The target is a BON domain-containing protein from an Acidobacteriota bacterium, and the sequence used here may be just one domain of it.

Target sequence: MKNFRLYPLAYLITFRCYAASPVSGEQMPSIHKRDSVKLDKLQRVVVEAAIRVTCGKFGWNLHAVNVQTVRISAVVIGACKAGTIVDALKTSAERRLRQTDCWTSQYSPWSERDSKRNLWTPAGVRGAIDQLTK

The binder is a nanobody of 121 residues, numbered sequentially along the chain rather than by an antibody scheme.

Starting design: QVQLQESGGGLVQAGGSLRLSCAASGTIDRIYYMGWYRQAPGKEREFVAAITIEGDTSYADSVKGRFTISRDNAKNTVYLQMNSLKPEDTAVYYCAVVAFPRGGNYAYEYWGQGTQVTVSS

Modelled complex:
């Protein structure tokens, strides 16, 4: 069967913590510089919990999740656009970090960039799951 | 099903102490964290403290140094020791747990019914 699926079998979603740019020669004043964000142990627990709660709330099948100190990746199945899923995951994780007082900065903990890879084949889905569970 | 039972609230004079308990029962596979929230009349519910199964903690700024969260893993129970109580601590205190129920792929947030804490001058 060809080309009749509206959405991929799954998405590989990755988003990252905010990273300060290394700058040589030109630099913002120190009063405007923000430190790179690294998730401590409690923050990683809270972020994973947020992703799992959110996927349950929206009926998205969560096949894998990996929360590291600066990178969050998930293999998610949902009948919607990948952008909708990544936005919900980032928003929900930030909200829960604030709700547990693990994040008190006025800024988002996340980089604005994210990665959304469509997984159209069972082999692609298995490969993505294996990548996250190594 | 997970059920939460809070206890230990009451009336206390300013400067006094109370110890809240919250026992979780039912079919629990894995706990992410347990914690306490509070709501004063006319205000939004606010975070007080949380603890993970491995003992990592977080506290609201307004309670740091006065409140201590702890847990008993064998009893699935979380405690909140509240010292140096102030009238501003007057609220209904709610226990919350984020956990997997047995056999589930998703985590859920469970809430107790709340216990009243009243701090008089």
């Amino acid at each position: 069967m060809k080309n009749f699926r509206l959405y991929p079998l799954a998405y590989l979603i990755t988003f990252r913590c905010y990273a300060a740019s290394p700058v040589s020669g030109e630099q913002m004043p120190s009063i405007h510089k923000r430190d790179s964000v690294k998730l401590d142990k409690l923050q990683r627990v809270v972020v994973e919990a947020a992703i799992r709660v959110t996927c349950g709330k929206f009926g998205w099948n969560l096949h894998a999740v990996n929360v590291q100190t600066v990178r969050i990746s998930a293999v998610v199945i949902g009948a919607c656009k990948a952008g909708t899923i990544v936005d919900a995951l980032k928003t929900s994780a930030e909200r829960r970090l604030r709700q547990t007082d693990c994040w008190t900065s006025q800024y988002s903990p996340w980089s604005e960039r994210d990665s959304k890879r469509n997984l159209w084949t069972p082999a692609g889905v298995r490969g993505a799951i294996d990548q996250l569970t190594k | 099903q997970v059920q939460l039972q809070e206890s230990g609230g009451g009336l206390v004079q300013a400067g006094g102490s109370l110890r809240l308990s919250c026992a979780a029962s039912g079919t629990i596979d894995r706990i992410y964290y347990m914690g306490w929230y509070r709501q004063a009349p006319g205000k939004e519910r606010e975070f007080v403290a949380a603890i993970t199964i491995e003992g990592d903690t977080s506290y609201a700024d307004s309670v740091k140094g006065r409140f201590t969260i702890s847990r008993d893993n064998a009893k699935n129970t979380v405690y909140l020791q509240m010292n140096s109580l102030k009238p501003e601590d007057t609220a209904v205190y709610y226990c919350a747990v984020v956990a997997f129920p047995r056999g589930g792929n998703y985590a859920y947030e469970y809430w107790g019914q709340g216990t009243q804490v009243t701090v008089s001058s």

The site on the target takes in a helical stretch from K41 to G56, the loop and strand from G59 to L62, and a second helical stretch running from R96 into a loop at D101 and C102. All structures and outcomes here are computed predictions, and none comes from an experiment.

## Trial 1: D56W

The first swap replaces binder D56, in CDR2, with a bulky tryptophan. The starting design has no reliably modelled position on the target, so the aspartate's partners are unknown. The D56W form is predicted to grip the target less tightly. Its placement is also uncertain, leaving no contacts to explain the loss.

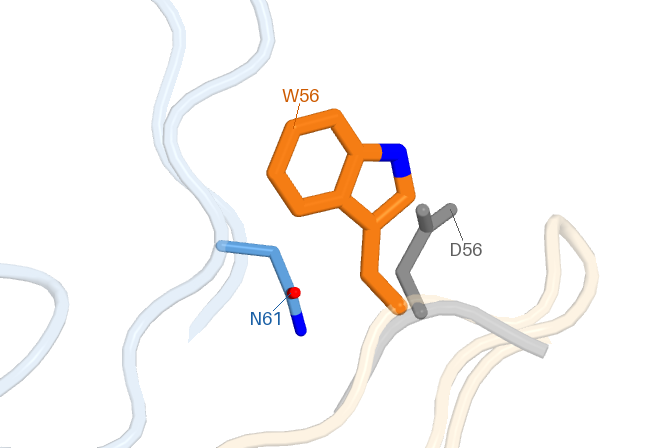
D56W near target N61, with the old binder laid onto the new pose, the old side chain gray, the new one orange and target residues blue. Only one of the repeated predictions is pictured each time, with dashes for its possible hydrogen bonds; only those that persist from model to model count as bonds in the text.

## Trial 2: D56N

The same aspartate becomes asparagine, similar in shape but neutral. In comparison to the starting design, the binder carrying D56N shows a predicted loss of affinity. Both replacements remove a negative charge, which may matter, but there is again no dependable structure to consult.

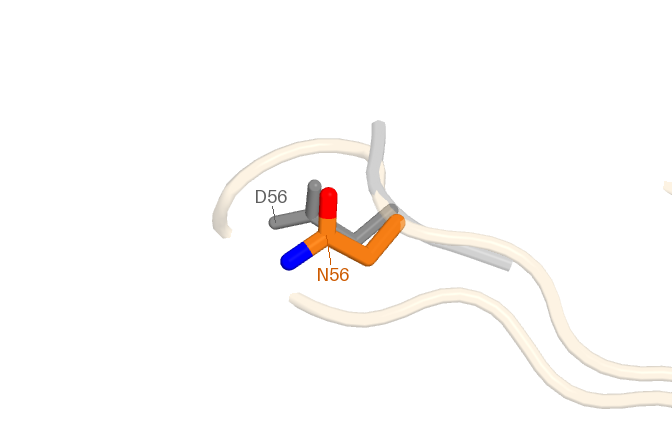
D56N, with no target residue close enough to be drawn.

## Trial 3: F100L

In CDR3, binder F100, whose contacts are likewise unknown, trades its ring for a smaller branched side chain. With F100L, the binder ends up binding far better in the prediction, and this becomes the best design so far. The complex now has a well-defined arrangement, though L100 only grazes target R52. Perhaps leucine lets the loop settle in a way that phenylalanine hinders.

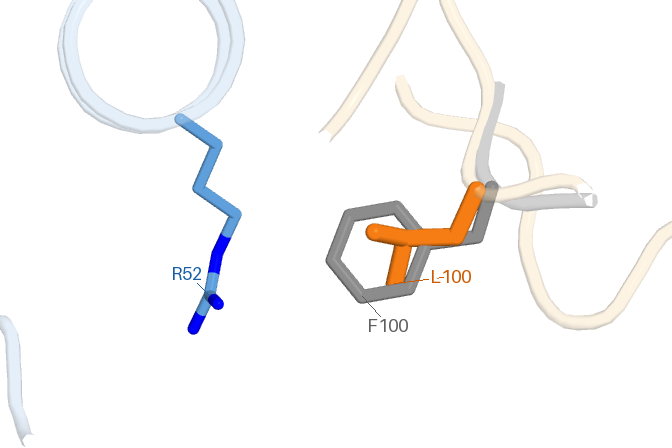
F100L beside target R52.

## Trial 4: E54G

Binder E54, in CDR2, makes no lasting contact with the target, and this swap removes its side chain. The E54G form is predicted to grip far less tightly than the best design so far. The binder's placement becomes uncertain, a result that the contacts do not explain.

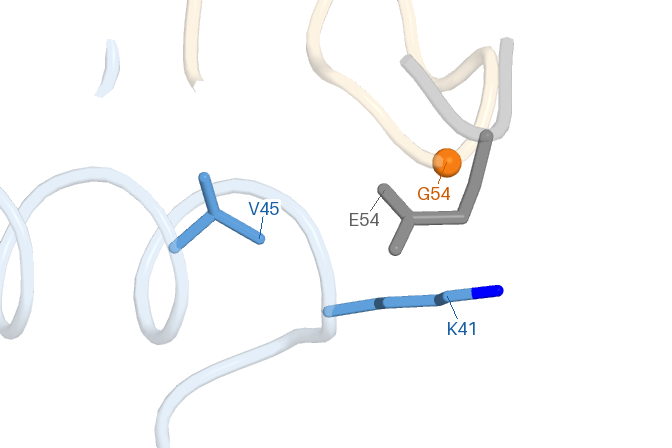
E54G near target K41 and V45, with the variant laid onto the earlier pose.

## Trial 5: R30N

Binder R30, in CDR1, lightly touches target E48 and is replaced by the shorter, neutral asparagine. Against the best design so far, R30N brings a computed loss of affinity. N30 holds no contact, and binder D56 no longer rests against target L42. A long, positive side chain probably suits the nearby glutamate better.

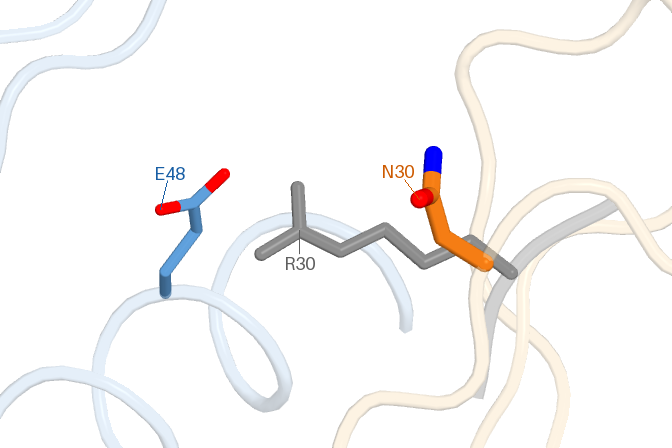
R30N beside target E48.

## Trial 6: E109P

Binder E109, in CDR3, forms a salt bridge with target R96 and here becomes proline. The binder ends up binding far worse in the model, with no clear position on the target. Losing the charge pair is a likely cause, and proline may also distort the backbone.

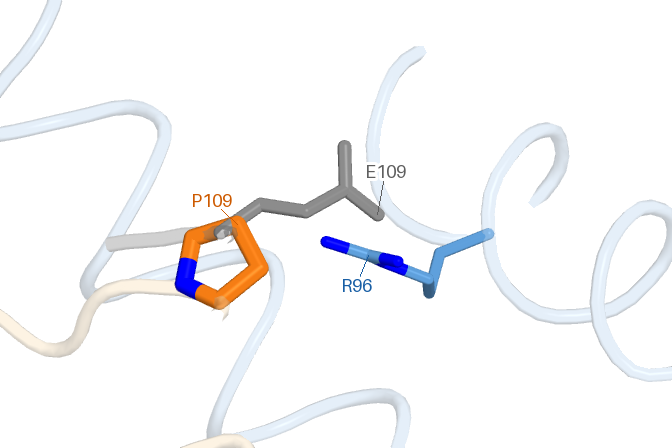
E109P beside target R96.

## Trial 7: A107Q

Binder A107, in CDR3, lies against target R52, and the swap lengthens it to glutamine. The A107Q form is expected to grip far less tightly. No trustworthy complex emerges, but a space that fits a methyl group may have no room for more.

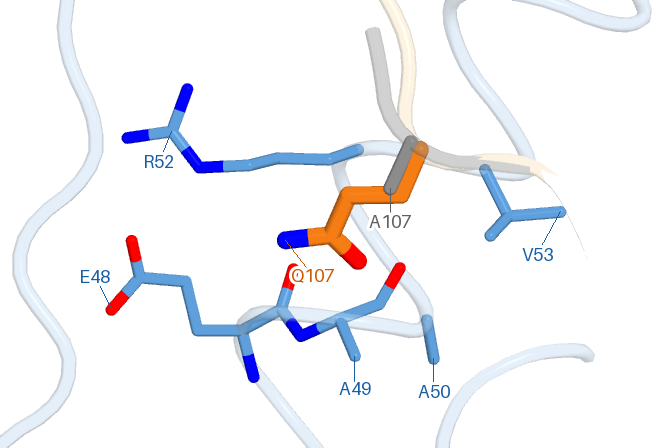
A107Q near target A49, R52 and V53, with the variant laid onto the earlier pose.

## Trial 8: Y32K

Lysine replaces binder Y32, a CDR1 residue that covers target V45, E48, A49 and R52 and hydrogen-bonds to E48 and R52. Relative to the best design so far, Y32K shows a large predicted loss of affinity, and the docking becomes uncertain. Lysine could pair with E48, but it lacks a flat face to lay on the helix and may repel R52.

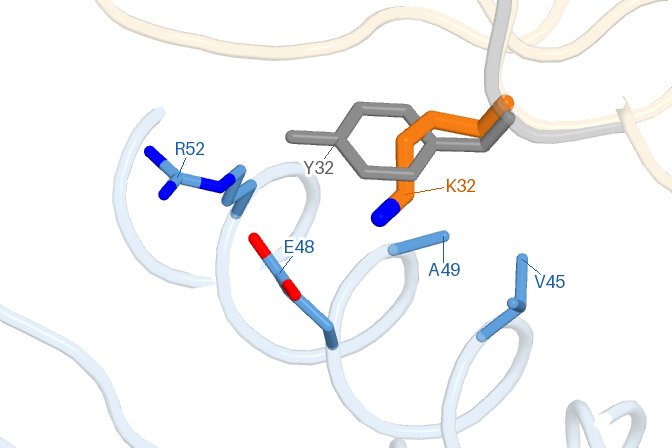
Y32K near target V45, E48, A49 and R52, with the variant laid onto the earlier pose.

## Trial 9: Y106K

Binder Y106, in CDR3, also becomes lysine. Its ring sits on target C55, G56 and W60, and it hydrogen-bonds to N61 and the W60 backbone. As for Y106K, the binder ends up with far worse predicted binding and no reliable placement. Glycine leaves the target's backbone exposed, and a ring probably covers that surface better than a flexible, charged chain.

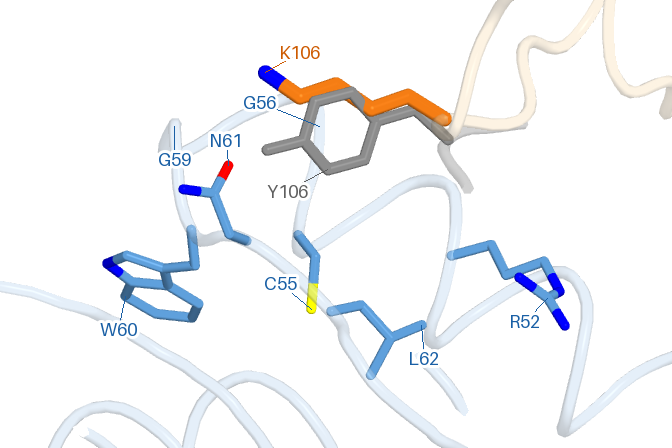
Y106K beside target C55, G56, W60 and N61.

## Trial 10: N105M, Y106T and A107Y

Three neighbouring CDR3 residues change together. Binder N105 hydrogen-bonds through its backbone to target R52 and also bonds to the L62 backbone, while Y106 covers the patch around target G56 and A107 meets R52. This form is predicted to grip far less tightly, and its position is unresolved. No swap can be singled out, though losing the ring at 106 and crowding 107 both echo earlier losses.

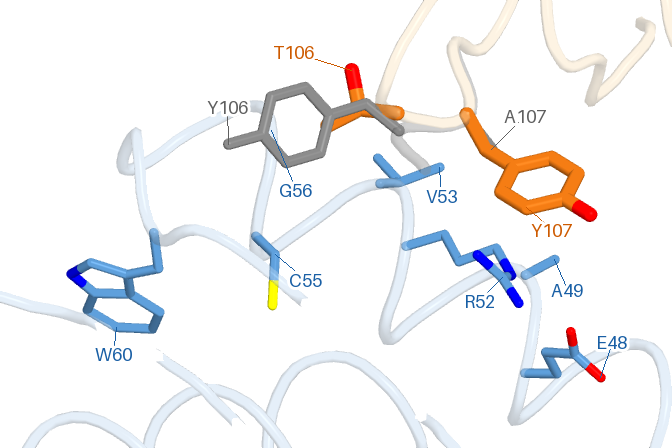
Y106T and A107Y near target R52, G56 and W60, with the variant laid onto the earlier pose.

## Trial 11: T52N, S58N and N105T

Binder T52, in CDR2, leans on target L42 and V45, nearby S58 hydrogen-bonds to the target T100 backbone, and N105 links to target R52 and L62. Compared with the best design so far, the binder carrying all three swaps shows a large computed drop in affinity. It has no settled orientation. The new residues are still polar but differ in reach and branching, and any of them could spoil a close fit.

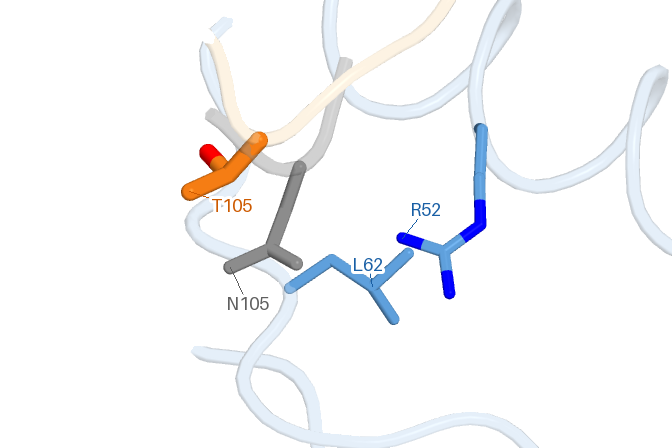
N105T near target R52 and L62, with the variant laid onto the earlier pose.

## Trial 12: E109I

Binder E109, the partner of target R96, now becomes hydrophobic isoleucine. With E109I, the binder is predicted to bind far worse, and its placement is doubtful. Isoleucine lacks proline's backbone constraint, so the missing salt bridge looks like the shared cause.

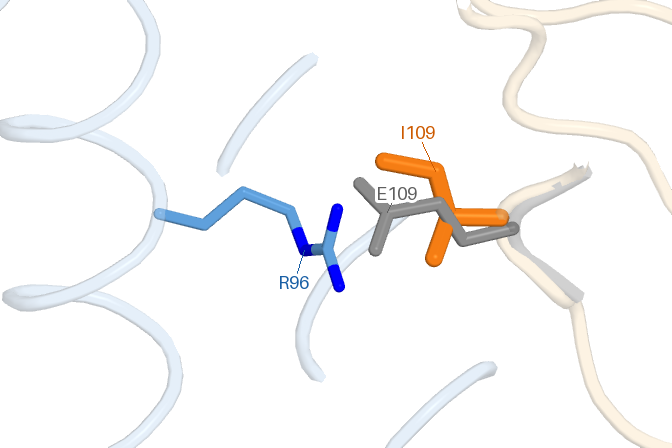
E109I near target R96, with the variant laid onto the earlier pose.

## Trial 13: N105F

Binder N105, hydrogen-bonded to target R52 and L62, changes alone to phenylalanine. The N105F form grips less tightly in the model. Both bonds disappear, and the ring merely brushes R52. The exposed L62 backbone seems to favor a polar partner over added bulk.

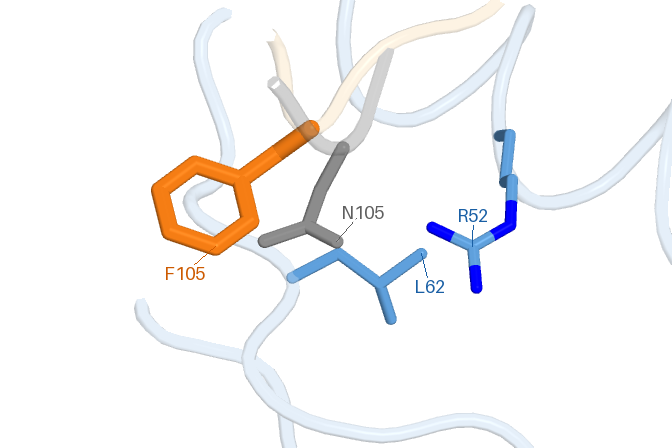
N105F beside target R52 and L62.

## Trial 14: A99V

Binder A99, in CDR3, has no persistent target contact and grows to valine. In comparison to the best design so far, the binder carrying A99V shows a predicted gain in affinity, and the swap is carried forward. V99 has no persistent contact either, so any benefit is presumably indirect, perhaps a firmer loop.

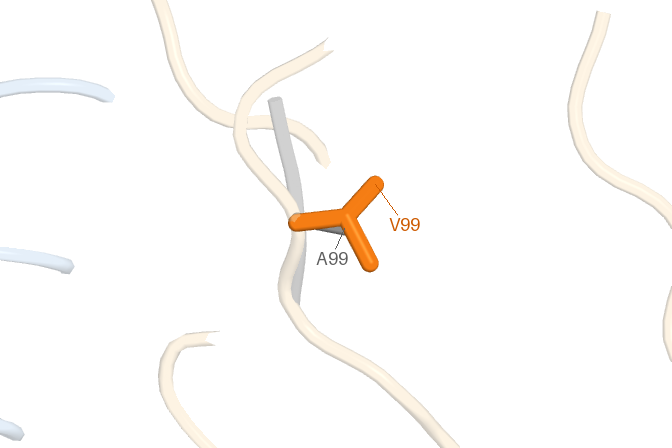
A99V, with no target residue close enough to be drawn.

## Trial 15: D56M, S58H and Y108M

Binder D56 rests against target K41 and L42, S58 bonds to the target T100 backbone, and Y108, in CDR3, skims target V53. With all three swapped, the binder ends up with far worse computed binding.

The methionines keep their predecessors' contacts, while H58 meets target L42 and D101 and hydrogen-bonds to the latter. However, the bond to T100 is gone, binder Y32 loses its bond to target E48, and binder Y33 no longer lies against target R96. The new contacts may come at the cost of shifting CDR1, though the responsible swap is unknown.

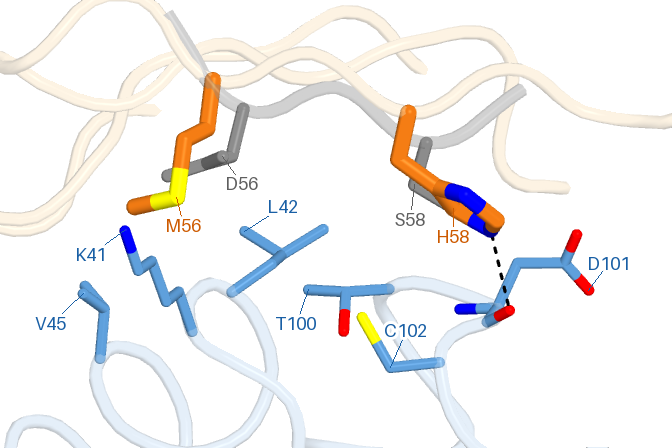
S58H and D56M beside target K41, L42, T100 and D101.

## Trial 16: I53E, E54G and Y106W

In CDR2, binder I53 has no regular target contact and E54 now just reaches target K41. In CDR3, Y106 covers target C55, G56 and W60 and bonds to N61 and the W60 backbone. The form with all three swaps is predicted to grip more tightly and becomes the best design so far.

W106 gives up the N61 bond but keeps the other contacts and extends over target G59, while binder Y33 gains contact with target A49. Neither E53 nor G54 stays in touch with the target. The broader ring plausibly helps, but its effect is not isolated. E54G was costly alone, so context may matter, with E53 perhaps replacing the lost charge.

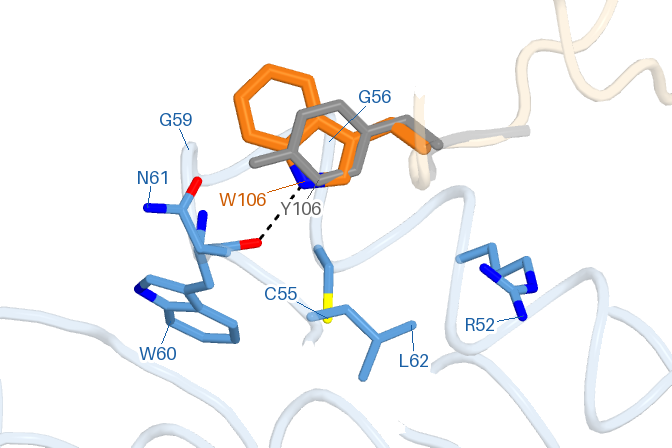
Y106W beside target C55, G56, G59, W60 and N61.

## Trial 17: Y33Q

Glutamine replaces binder Y33, a CDR1 residue that touches target V46, A49, R96 and T100 and hydrogen-bonds to R96. Next to the best design so far, Y33Q shows a large predicted loss of affinity, with no dependable docking. Glutamine can form hydrogen bonds, but probably cannot fill the space between the two helices as the ring does.

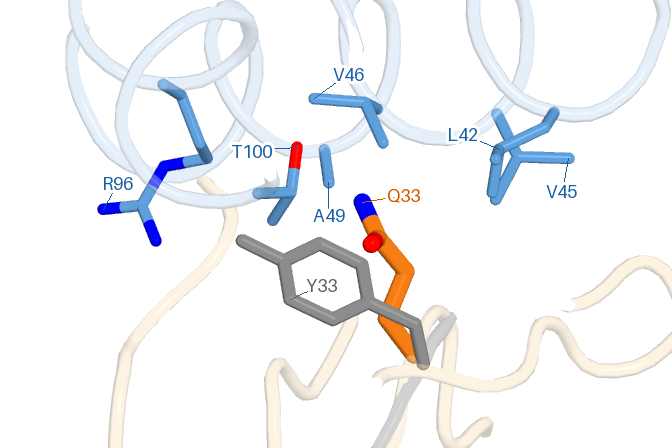
Y33Q near target V46, A49, R96 and T100, with the variant laid onto the earlier pose.

## Trial 18: D56K, V98L and E109N

Binder D56 lies against target K41 and L42, V98 in CDR3 lightly touches target A49, V53 and R96, and E109 pairs with R96. With these swaps, the binder is expected to bind far worse, and its position becomes unclear. The effects cannot be separated, but the salt bridge is again removed, and K56 may repel target K41.

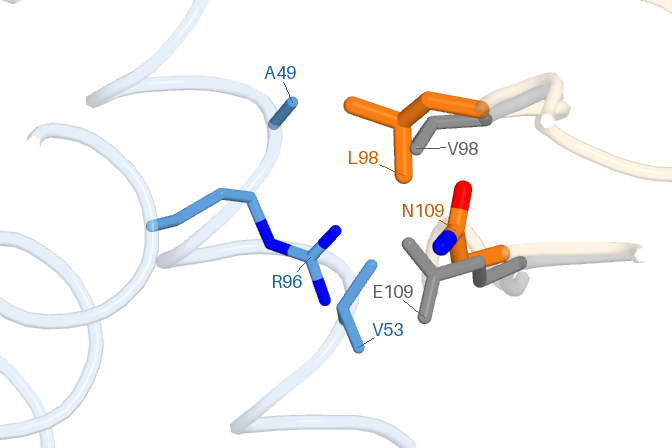
V98L and E109N near target A49, V53 and R96, with the variant laid onto the earlier pose.

## What the target favors

The best design overall comes from trial 16 and carries I53E, E54G, A99V, F100L and Y106W. It is predicted to bind far better than the start, through a confidently modelled interface.

Final design: QVQLQESGGGLVQAGGSLRLSCAASGTIDRIYYMGWYRQAPGKEREFVAAITEGGDTSYADSVKGRFTISRDNAKNTVYLQMNSLKPEDTAVYYCAVVVLPRGGNWAYEYWGQGTQVTVSS

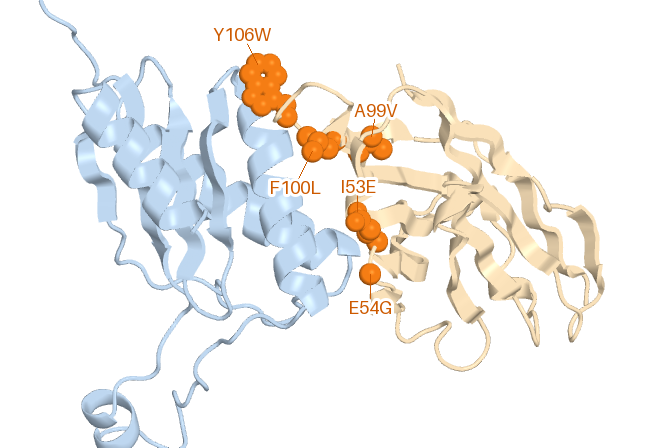
The final complex, with the target pale blue, the binder pale orange and side chains that differ from the start as orange spheres.

The predictions favor aromatic rings at binder Y32 and Y33, against the target's helices, and at W106, over target G56 and G59. Around these they favor matched charges, with binder R30 pairing with target E48 and binder E109 with target R96. They also prefer a polar N105 for the target L62 backbone, a small A107 against target R52, and valine and leucine at binder positions 99 and 100, which probably shape CDR3.

Binder T52, D56 and S58 meet the target around L42 and T100, though the evidence for their side chains is less direct. The framework residues Y37 and F47 contact the stretch from target Q99 to D101 but are untested.

The predictions argue against removing the central rings, neutralizing the paired charges or enlarging binder position 107. Residues with little target contact also deserve care, since swaps there can move predicted affinity sharply in either direction.